# Editing a nanobody against the phosphocarrier protein HPr

The starting design is a 126-residue nanobody that sits against helices and neighbouring loops of its target, the phosphocarrier protein HPr. All structures and outcomes described here are computed, not measured.

Target sequence: MKKFNYIIKDQIGIHARPASLLVKKAQKYESKVTIESKGESSDAKKLMAVLSMGIKCGDEVIITIEGNDENQVYTELPNFFSEHL

Starting nanobody: QVQLVETGGGLVQPGGSLRLSCTASGFTFIILEERWVRQAPGKGLEWLSGIELFVRYITYADSVKGRFTISRDNAKNTLYLQMNSLQPDDTAVYFCAARVLILDEDTGTEYVFDYWGQGTQVTVSS

Residues are numbered sequentially along each chain, not by an antibody scheme. In the binder's CDR1, Ile30, Leu32 and Glu33 rest on target Met48, Leu51 and Ala16, respectively. In CDR2, Glu52 hydrogen-bonds to target His15 and the Ala16 backbone, Phe54 covers target Met48 and Leu51, and Tyr57 and Thr59 meet target Ile12. In CDR3, Arg99 lies by target Ala16 and Arg17, while Leu101 and Glu110 engage target Leu47 and Met48. Each step edits the best design so far, called the template.

Step 1. E52Y replaces the glutamate that hydrogen-bonds to target His15 and the Ala16 backbone. This variant is predicted to bind better and becomes the template. Tyr52 gives up those bonds but lies against target Ile12 and His15, and binder Leu32, Phe54 and Val55 gain contacts while Thr59 and Arg99 lose some. The added packing may outweigh the losses.

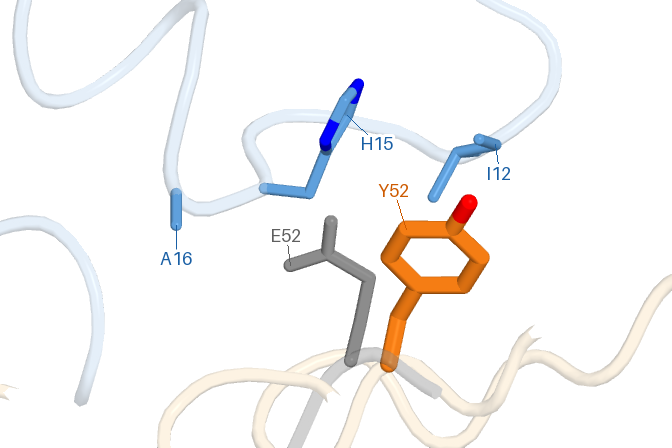
E52Y beside target Ile12, His15 and Ala16, with the old side chain gray, the new one orange and target residues blue. These views use one predicted model apiece and draw its polar contacts as dashes; the description keeps to bonds found in a majority of the models.

Step 2. F54I changes the ring on target Met48, Leu51 and Ser52, and R99F changes the arginine on target Ala16. The binder bearing both is predicted to stick about as well as the template, which stays. Ile54 keeps only target Leu51, whereas Phe99 spans target Ala16, Arg17 and Ser20. The edits may offset each other, or each may matter little here.

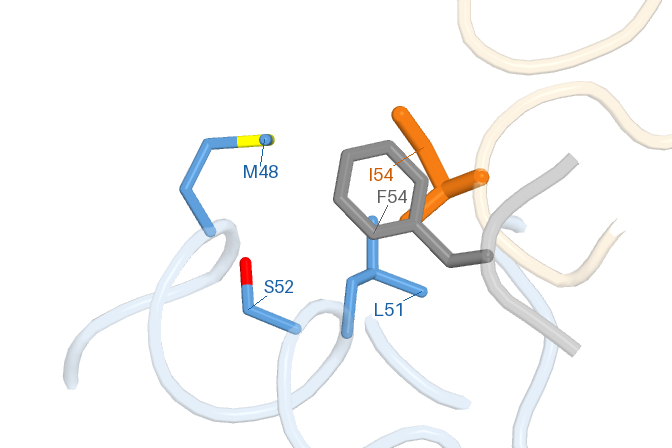
F54I with target Met48, Leu51 and Ser52.

Step 3. E33S and R99F replace two residues that lean on target Ala16. Put simply, the pair leaves predicted binding much as before, and is not kept. Ser33 only grazes Ala16, while Phe99 touches it and target Arg17. Contact gained at one position may balance contact lost at the other.

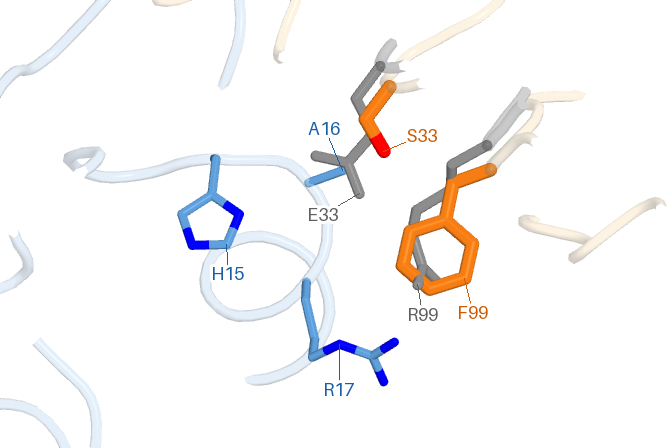
R99F and E33S with target His15, Ala16 and Arg17.

Step 4. V55F enlarges the valine touching target Ile12 and Gly54. The thing to know about this edit is that it greatly weakens the predicted interaction, so Val55 stays. No reliable pose emerges from which to read new contacts. The ring plausibly needs more room than this spot offers.

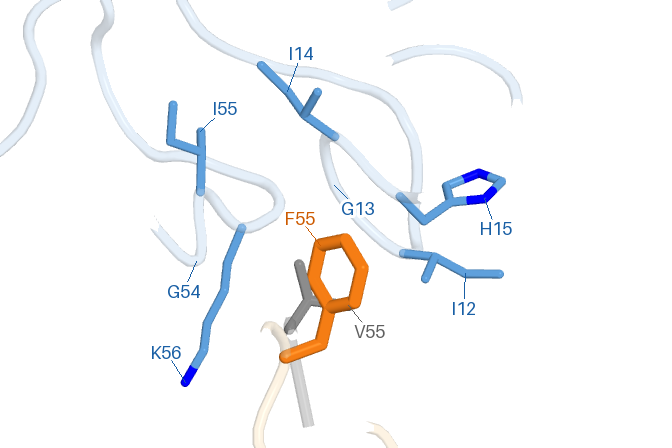
V55F with target Ile12 to His15 and Gly54 to Lys56.

Step 5. L32Y alters the leucine on target Ala16 and Leu51, and Y57L alters the tyrosine on target Gln11 and Ile12. They leave the binder's predicted hold far looser and are dropped. The variant cannot be placed with confidence. Crowding at binder position 32 or loss of the ring at 57 could be responsible.

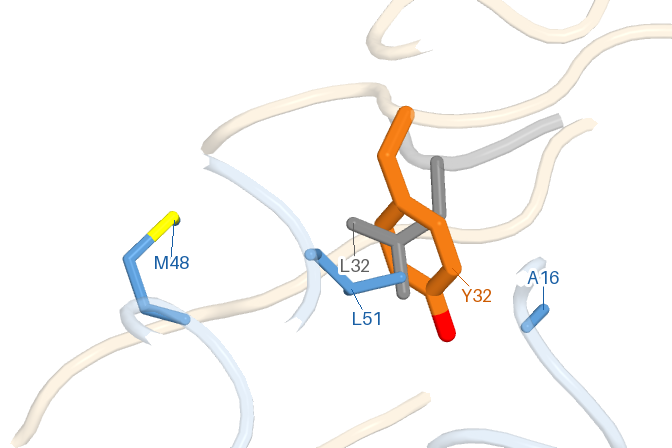
L32Y with target Ala16, Met48 and Leu51.

Step 6. Y52D removes the ring on target Ile12 and His15, and F54I removes the ring on target Met48, Leu51 and Ser52. The predicted interface is far worse, and the template stands. There is no dependable pose. Since F54I is tolerated in step 2, suspicion falls on the short, charged aspartate, though the accompanying edits differ.

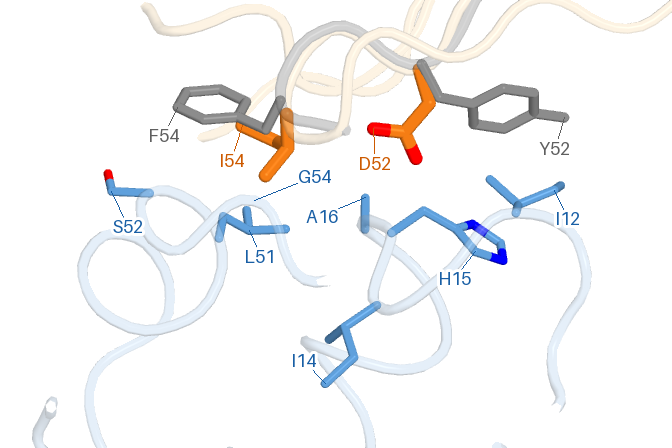
Y52D and F54I, laid onto the earlier design's pose, near target Ile12, His15, Leu51 and Ser52.

Step 7. L32I, F54I and Y57I put isoleucine at two positions around target Leu51 and another by target Gln11 and Ile12. This binder is predicted to stick far worse than the template and is discarded. Its placement is uncertain. Losing two rings while adding branching close to the backbone may spoil the fit, but no single edit can be blamed.

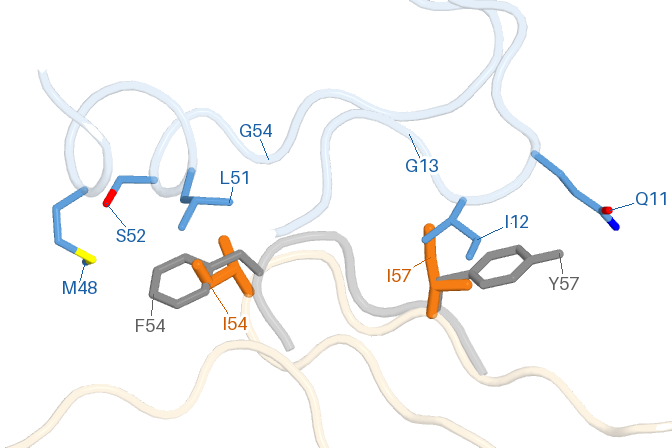
F54I and Y57I, laid onto the earlier design's pose, near target Gln11, Ile12, Met48 and Leu51.

Step 8. R56G strips away a side chain with no lasting target contact. In short, the binder is expected to stick much as before, and the template is unchanged. Gly56 makes no lasting contact either, which suggests that this side chain contributes little to the interface.

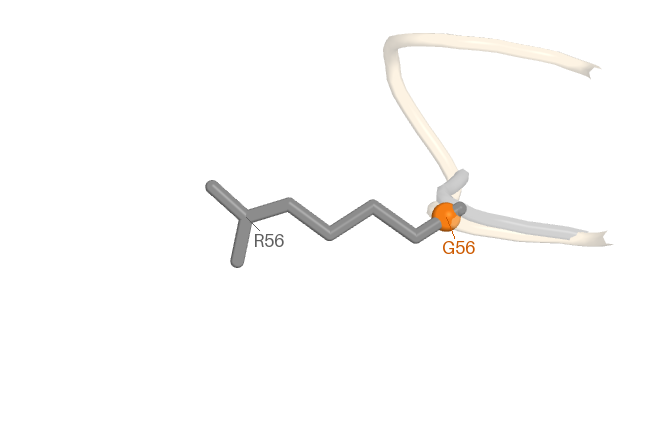
R56G, with no target residue near enough to draw.

Step 9. E33S and R99F again replace the residues on target Ala16, while Y52E replaces the tyrosine on target Ile12 and His15. Together they strengthen the predicted interaction, and all three enter the template. Glu52 regains its hydrogen bonds to target His15 and the Ala16 backbone, Phe99 covers target Ala16, Arg17 and Ser20, and Ser33 hardly reaches the target. The binder's Val55 backbone also bonds to target Lys56.

Only Y52E separates this variant from step 3, so glutamate appears preferable here, although tyrosine is favored in step 1. Perhaps Glu52 does better once the nearby negative charge of binder Glu33 is gone. The best residue at a position can depend on its neighbours.

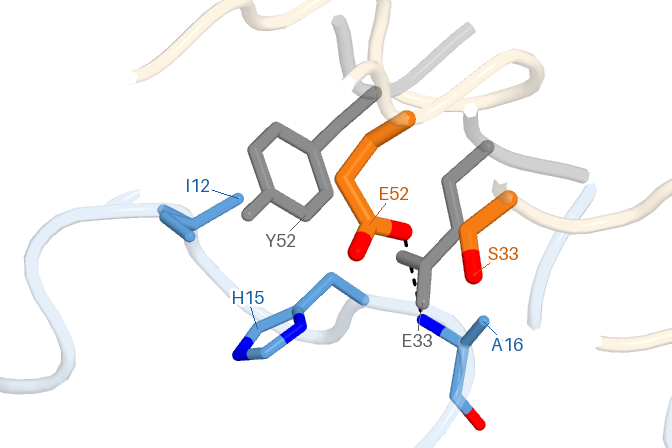
Y52E and E33S with target Ile12, His15 and Ala16.

Step 10. Y57V, G108Y and E110S come together. Binder Tyr57 hydrogen-bonds to target Gln11 and touches Ile12, Gly108 skims target Lys46, and Glu110 lies along target Lys46 and Leu47 while bonding to the Leu47 and Met48 backbone. The edits leave the modelled hold far looser and are rejected. Val57 keeps only target Ile12, and neither Tyr108 nor Ser110 holds a contact. Losing hydrogen bonds in two separate patches is a likely cause.

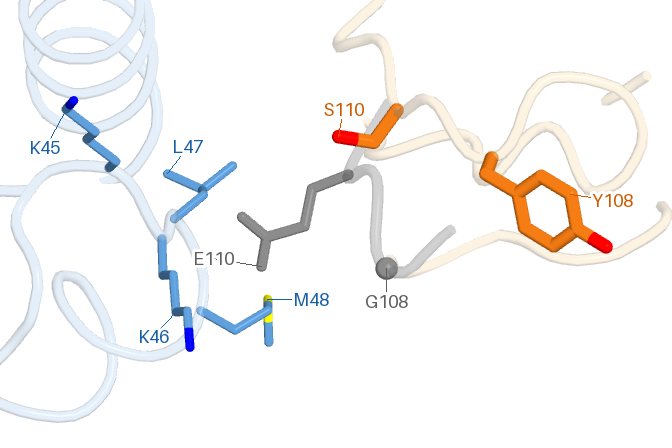
E110S and G108Y with target Lys45, Lys46, Leu47 and Met48.

Step 11. Y57T shortens the tyrosine at target Gln11 and Ile12, and L101I reshapes the leucine on target Leu47 and Met48. This variant is predicted to bind worse and is set aside. Ile101 keeps the same partners, whereas Thr57 touches target Ile12 without bonding to Gln11. That missing bond is the more visible explanation, though it is not isolated.

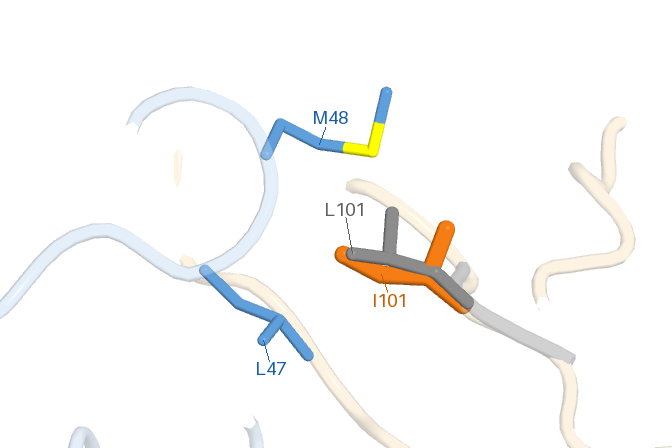
L101I with target Leu47 and Met48.

Step 12. F54Y adds a hydroxyl to the ring on target Met48 and Leu51, V55W enlarges the valine by target Gly54 and Lys56, and L101M changes the leucine on target Leu47 and Met48. The resulting binder is predicted to stick far worse than the template, which remains. Trp55 spreads over target Ile12 to His15 and bonds to the Leu51 backbone, Tyr54 adds target Ser52, and Met101 keeps its partners. However, binder Tyr57 loses its bond to target Gln11, and binder Glu110 slips off target Lys46. As in step 4, bulk at position 55 may disturb the fit, even though here it adds contacts.

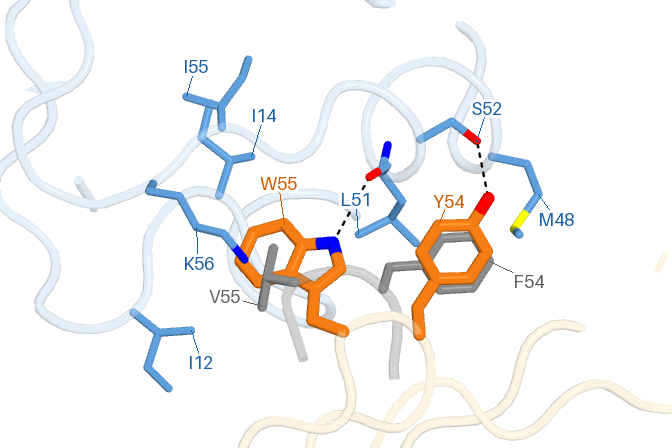
V55W and F54Y with target Ile12, Ile14, Met48, Leu51 and Ser52.

Step 13. I30V trims the residue on target Met48, and D114Y replaces an aspartate that just brushes target Arg17. Put simply, predicted binding stays about the same, and neither edit is kept. Val30 and Tyr114 keep those same contacts. Binder Phe99 loses touch with Arg17, but the positive charge of binder Arg35 is no longer close to it, so the effects may cancel.

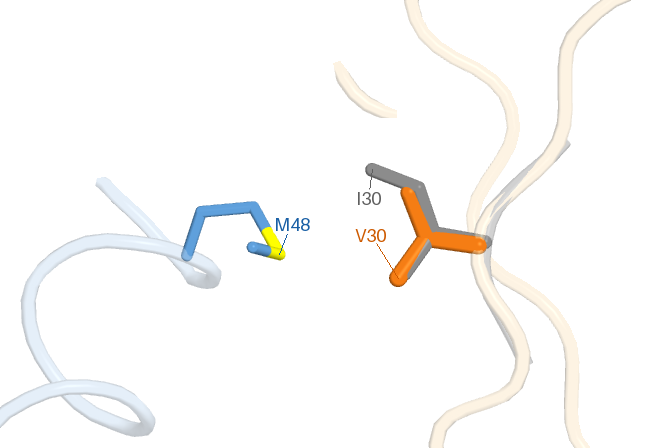
I30V with target Met48.

Step 14. R35M removes the positive charge near target Arg17, L101V shortens the leucine on target Leu47 and Met48, and D114N neutralizes the aspartate grazing Arg17. The set leaves the predicted interaction essentially alone and is not adopted. Met35 has no stable contact, Val101 keeps both partners, and Asn114 remains marginal. Position 101 seems to tolerate a smaller aliphatic residue, and any relief of repulsion brings no net gain.

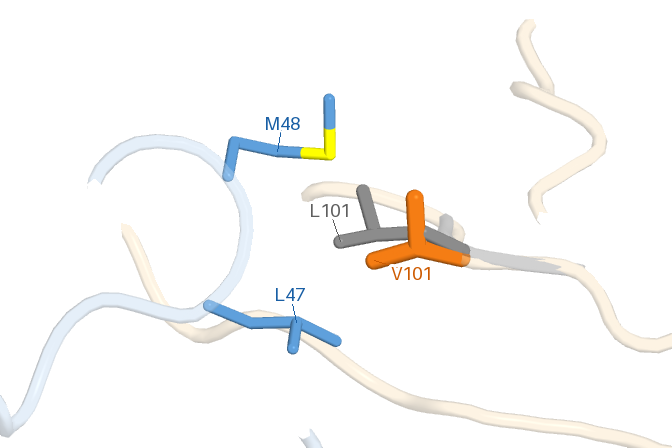
L101V with target Leu47 and Met48.

Step 15. Y57W enlarges the ring at target Gln11 and Ile12, and D114S shortens the residue at the fringe of target Arg17. They leave the predicted hold looser, so the template stays. Trp57 touches Ile12 but lacks the Gln11 bond, Ser114 has no steady partner, and binder Phe99 loses target Ala16 and Ser20. An aromatic ring alone may be insufficient at position 57, though D114S could contribute.

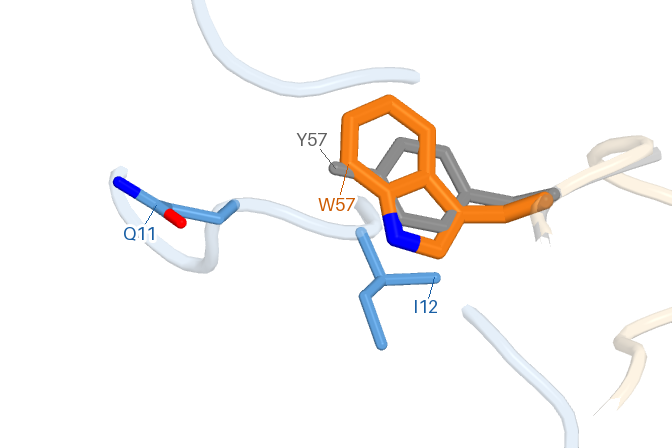
Y57W with target Gln11 and Ile12.

Step 16. R56P, D106E and T109E change three residues without persistent target contacts. This variant is predicted to bind about the same and is not carried forward. The new side chains also stay clear of the target. Binder Glu52 and Val55 gain some packing while Val55 loses its backbone bond to target Lys56, apparently with little net effect.

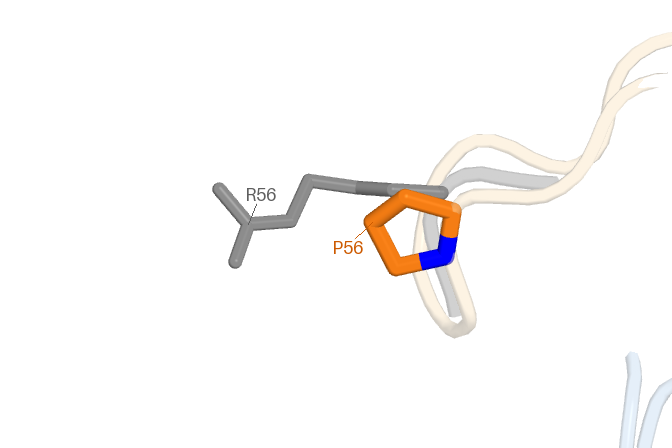
R56P, with no target residue near enough to draw.

Step 17. R35K swaps the positive side chain near target Arg17, and F54V shrinks the residue on target Met48 and Leu51. The binder bearing both is predicted to stick better and becomes the template. Lys35 still sits near Arg17, and Val54 touches only Leu51. Binder Val55 trades target Gly54 for His15, and binder Ile30 leaves target Met48. These contacts do not readily explain the gain, and neither edit can claim it alone.

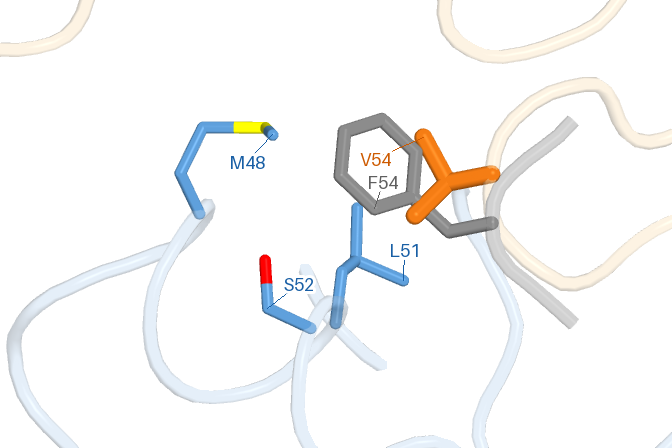
F54V with target Met48, Leu51 and Ser52.

Step 18. Y57H replaces the tyrosine at target Gln11 and Ile12, and D114E lengthens an aspartate that, in this template, forms a salt bridge with target Arg17. In short, the pair is expected to make the binder stick less tightly, and it is dropped. Glu114 preserves the salt bridge, while His57 keeps Ile12 but loses the Gln11 bond. That loss is again the likeliest reason.

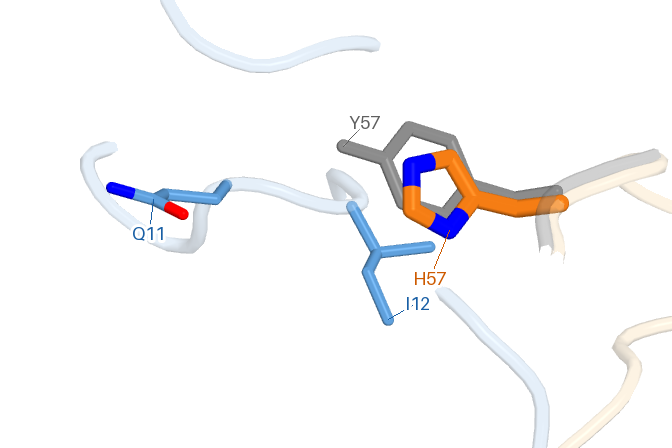
Y57H with target Gln11 and Ile12.

The best design overall is the template from step 17, which differs from the start by E33S, R35K, F54V and R99F. It is predicted to bind far better than the starting nanobody, with a confidently modelled interface.

Final sequence: QVQLVETGGGLVQPGGSLRLSCTASGFTFIILSEKWVRQAPGKGLEWLSGIELVVRYITYADSVKGRFTISRDNAKNTLYLQMNSLQPDDTAVYFCAAFVLILDEDTGTEYVFDYWGQGTQVTVSS

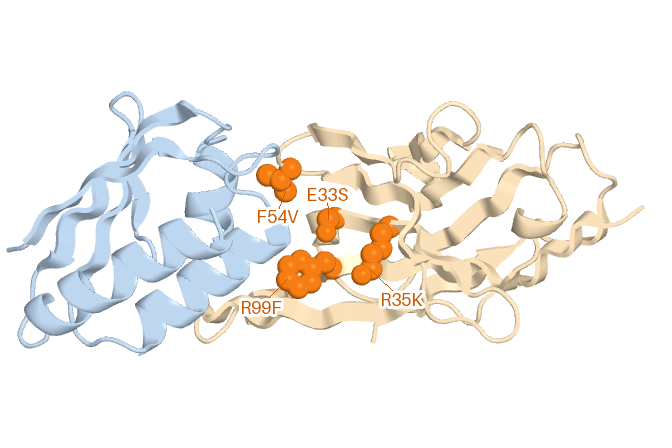
The final complex, with the target pale blue, the binder pale orange and side chains that differ from the start as orange spheres.

Against HPr, the predictions favor well-placed hydrogen bonds around compact hydrophobic packing. The binder's polar anchors are Glu52 for target His15 and the Ala16 backbone, Tyr57 for target Gln11, and Glu110 for the backbone of target Leu47 and Met48. Glu52 is favored in the company of Ser33 and Phe99, whose ring covers target Ala16, Arg17 and Ser20. Binder Asp114 adds a salt bridge to Arg17, and Lys35 is accommodated nearby despite its like charge.

For packing, the predictions favor modest side chains: Leu32 and Val54 on target Leu51, Val55 on target His15, Thr59 on target Ile12, and Leu101 on target Leu47 and Met48. Binder position 56 tolerates very different residues. The clearest thing to avoid is a large aromatic at 55. Every variant replacing Tyr57 is also predicted to bind worse, as are those with Tyr32, Ile32, Asp52 or Ser110, although each of these changes is seen only alongside other edits.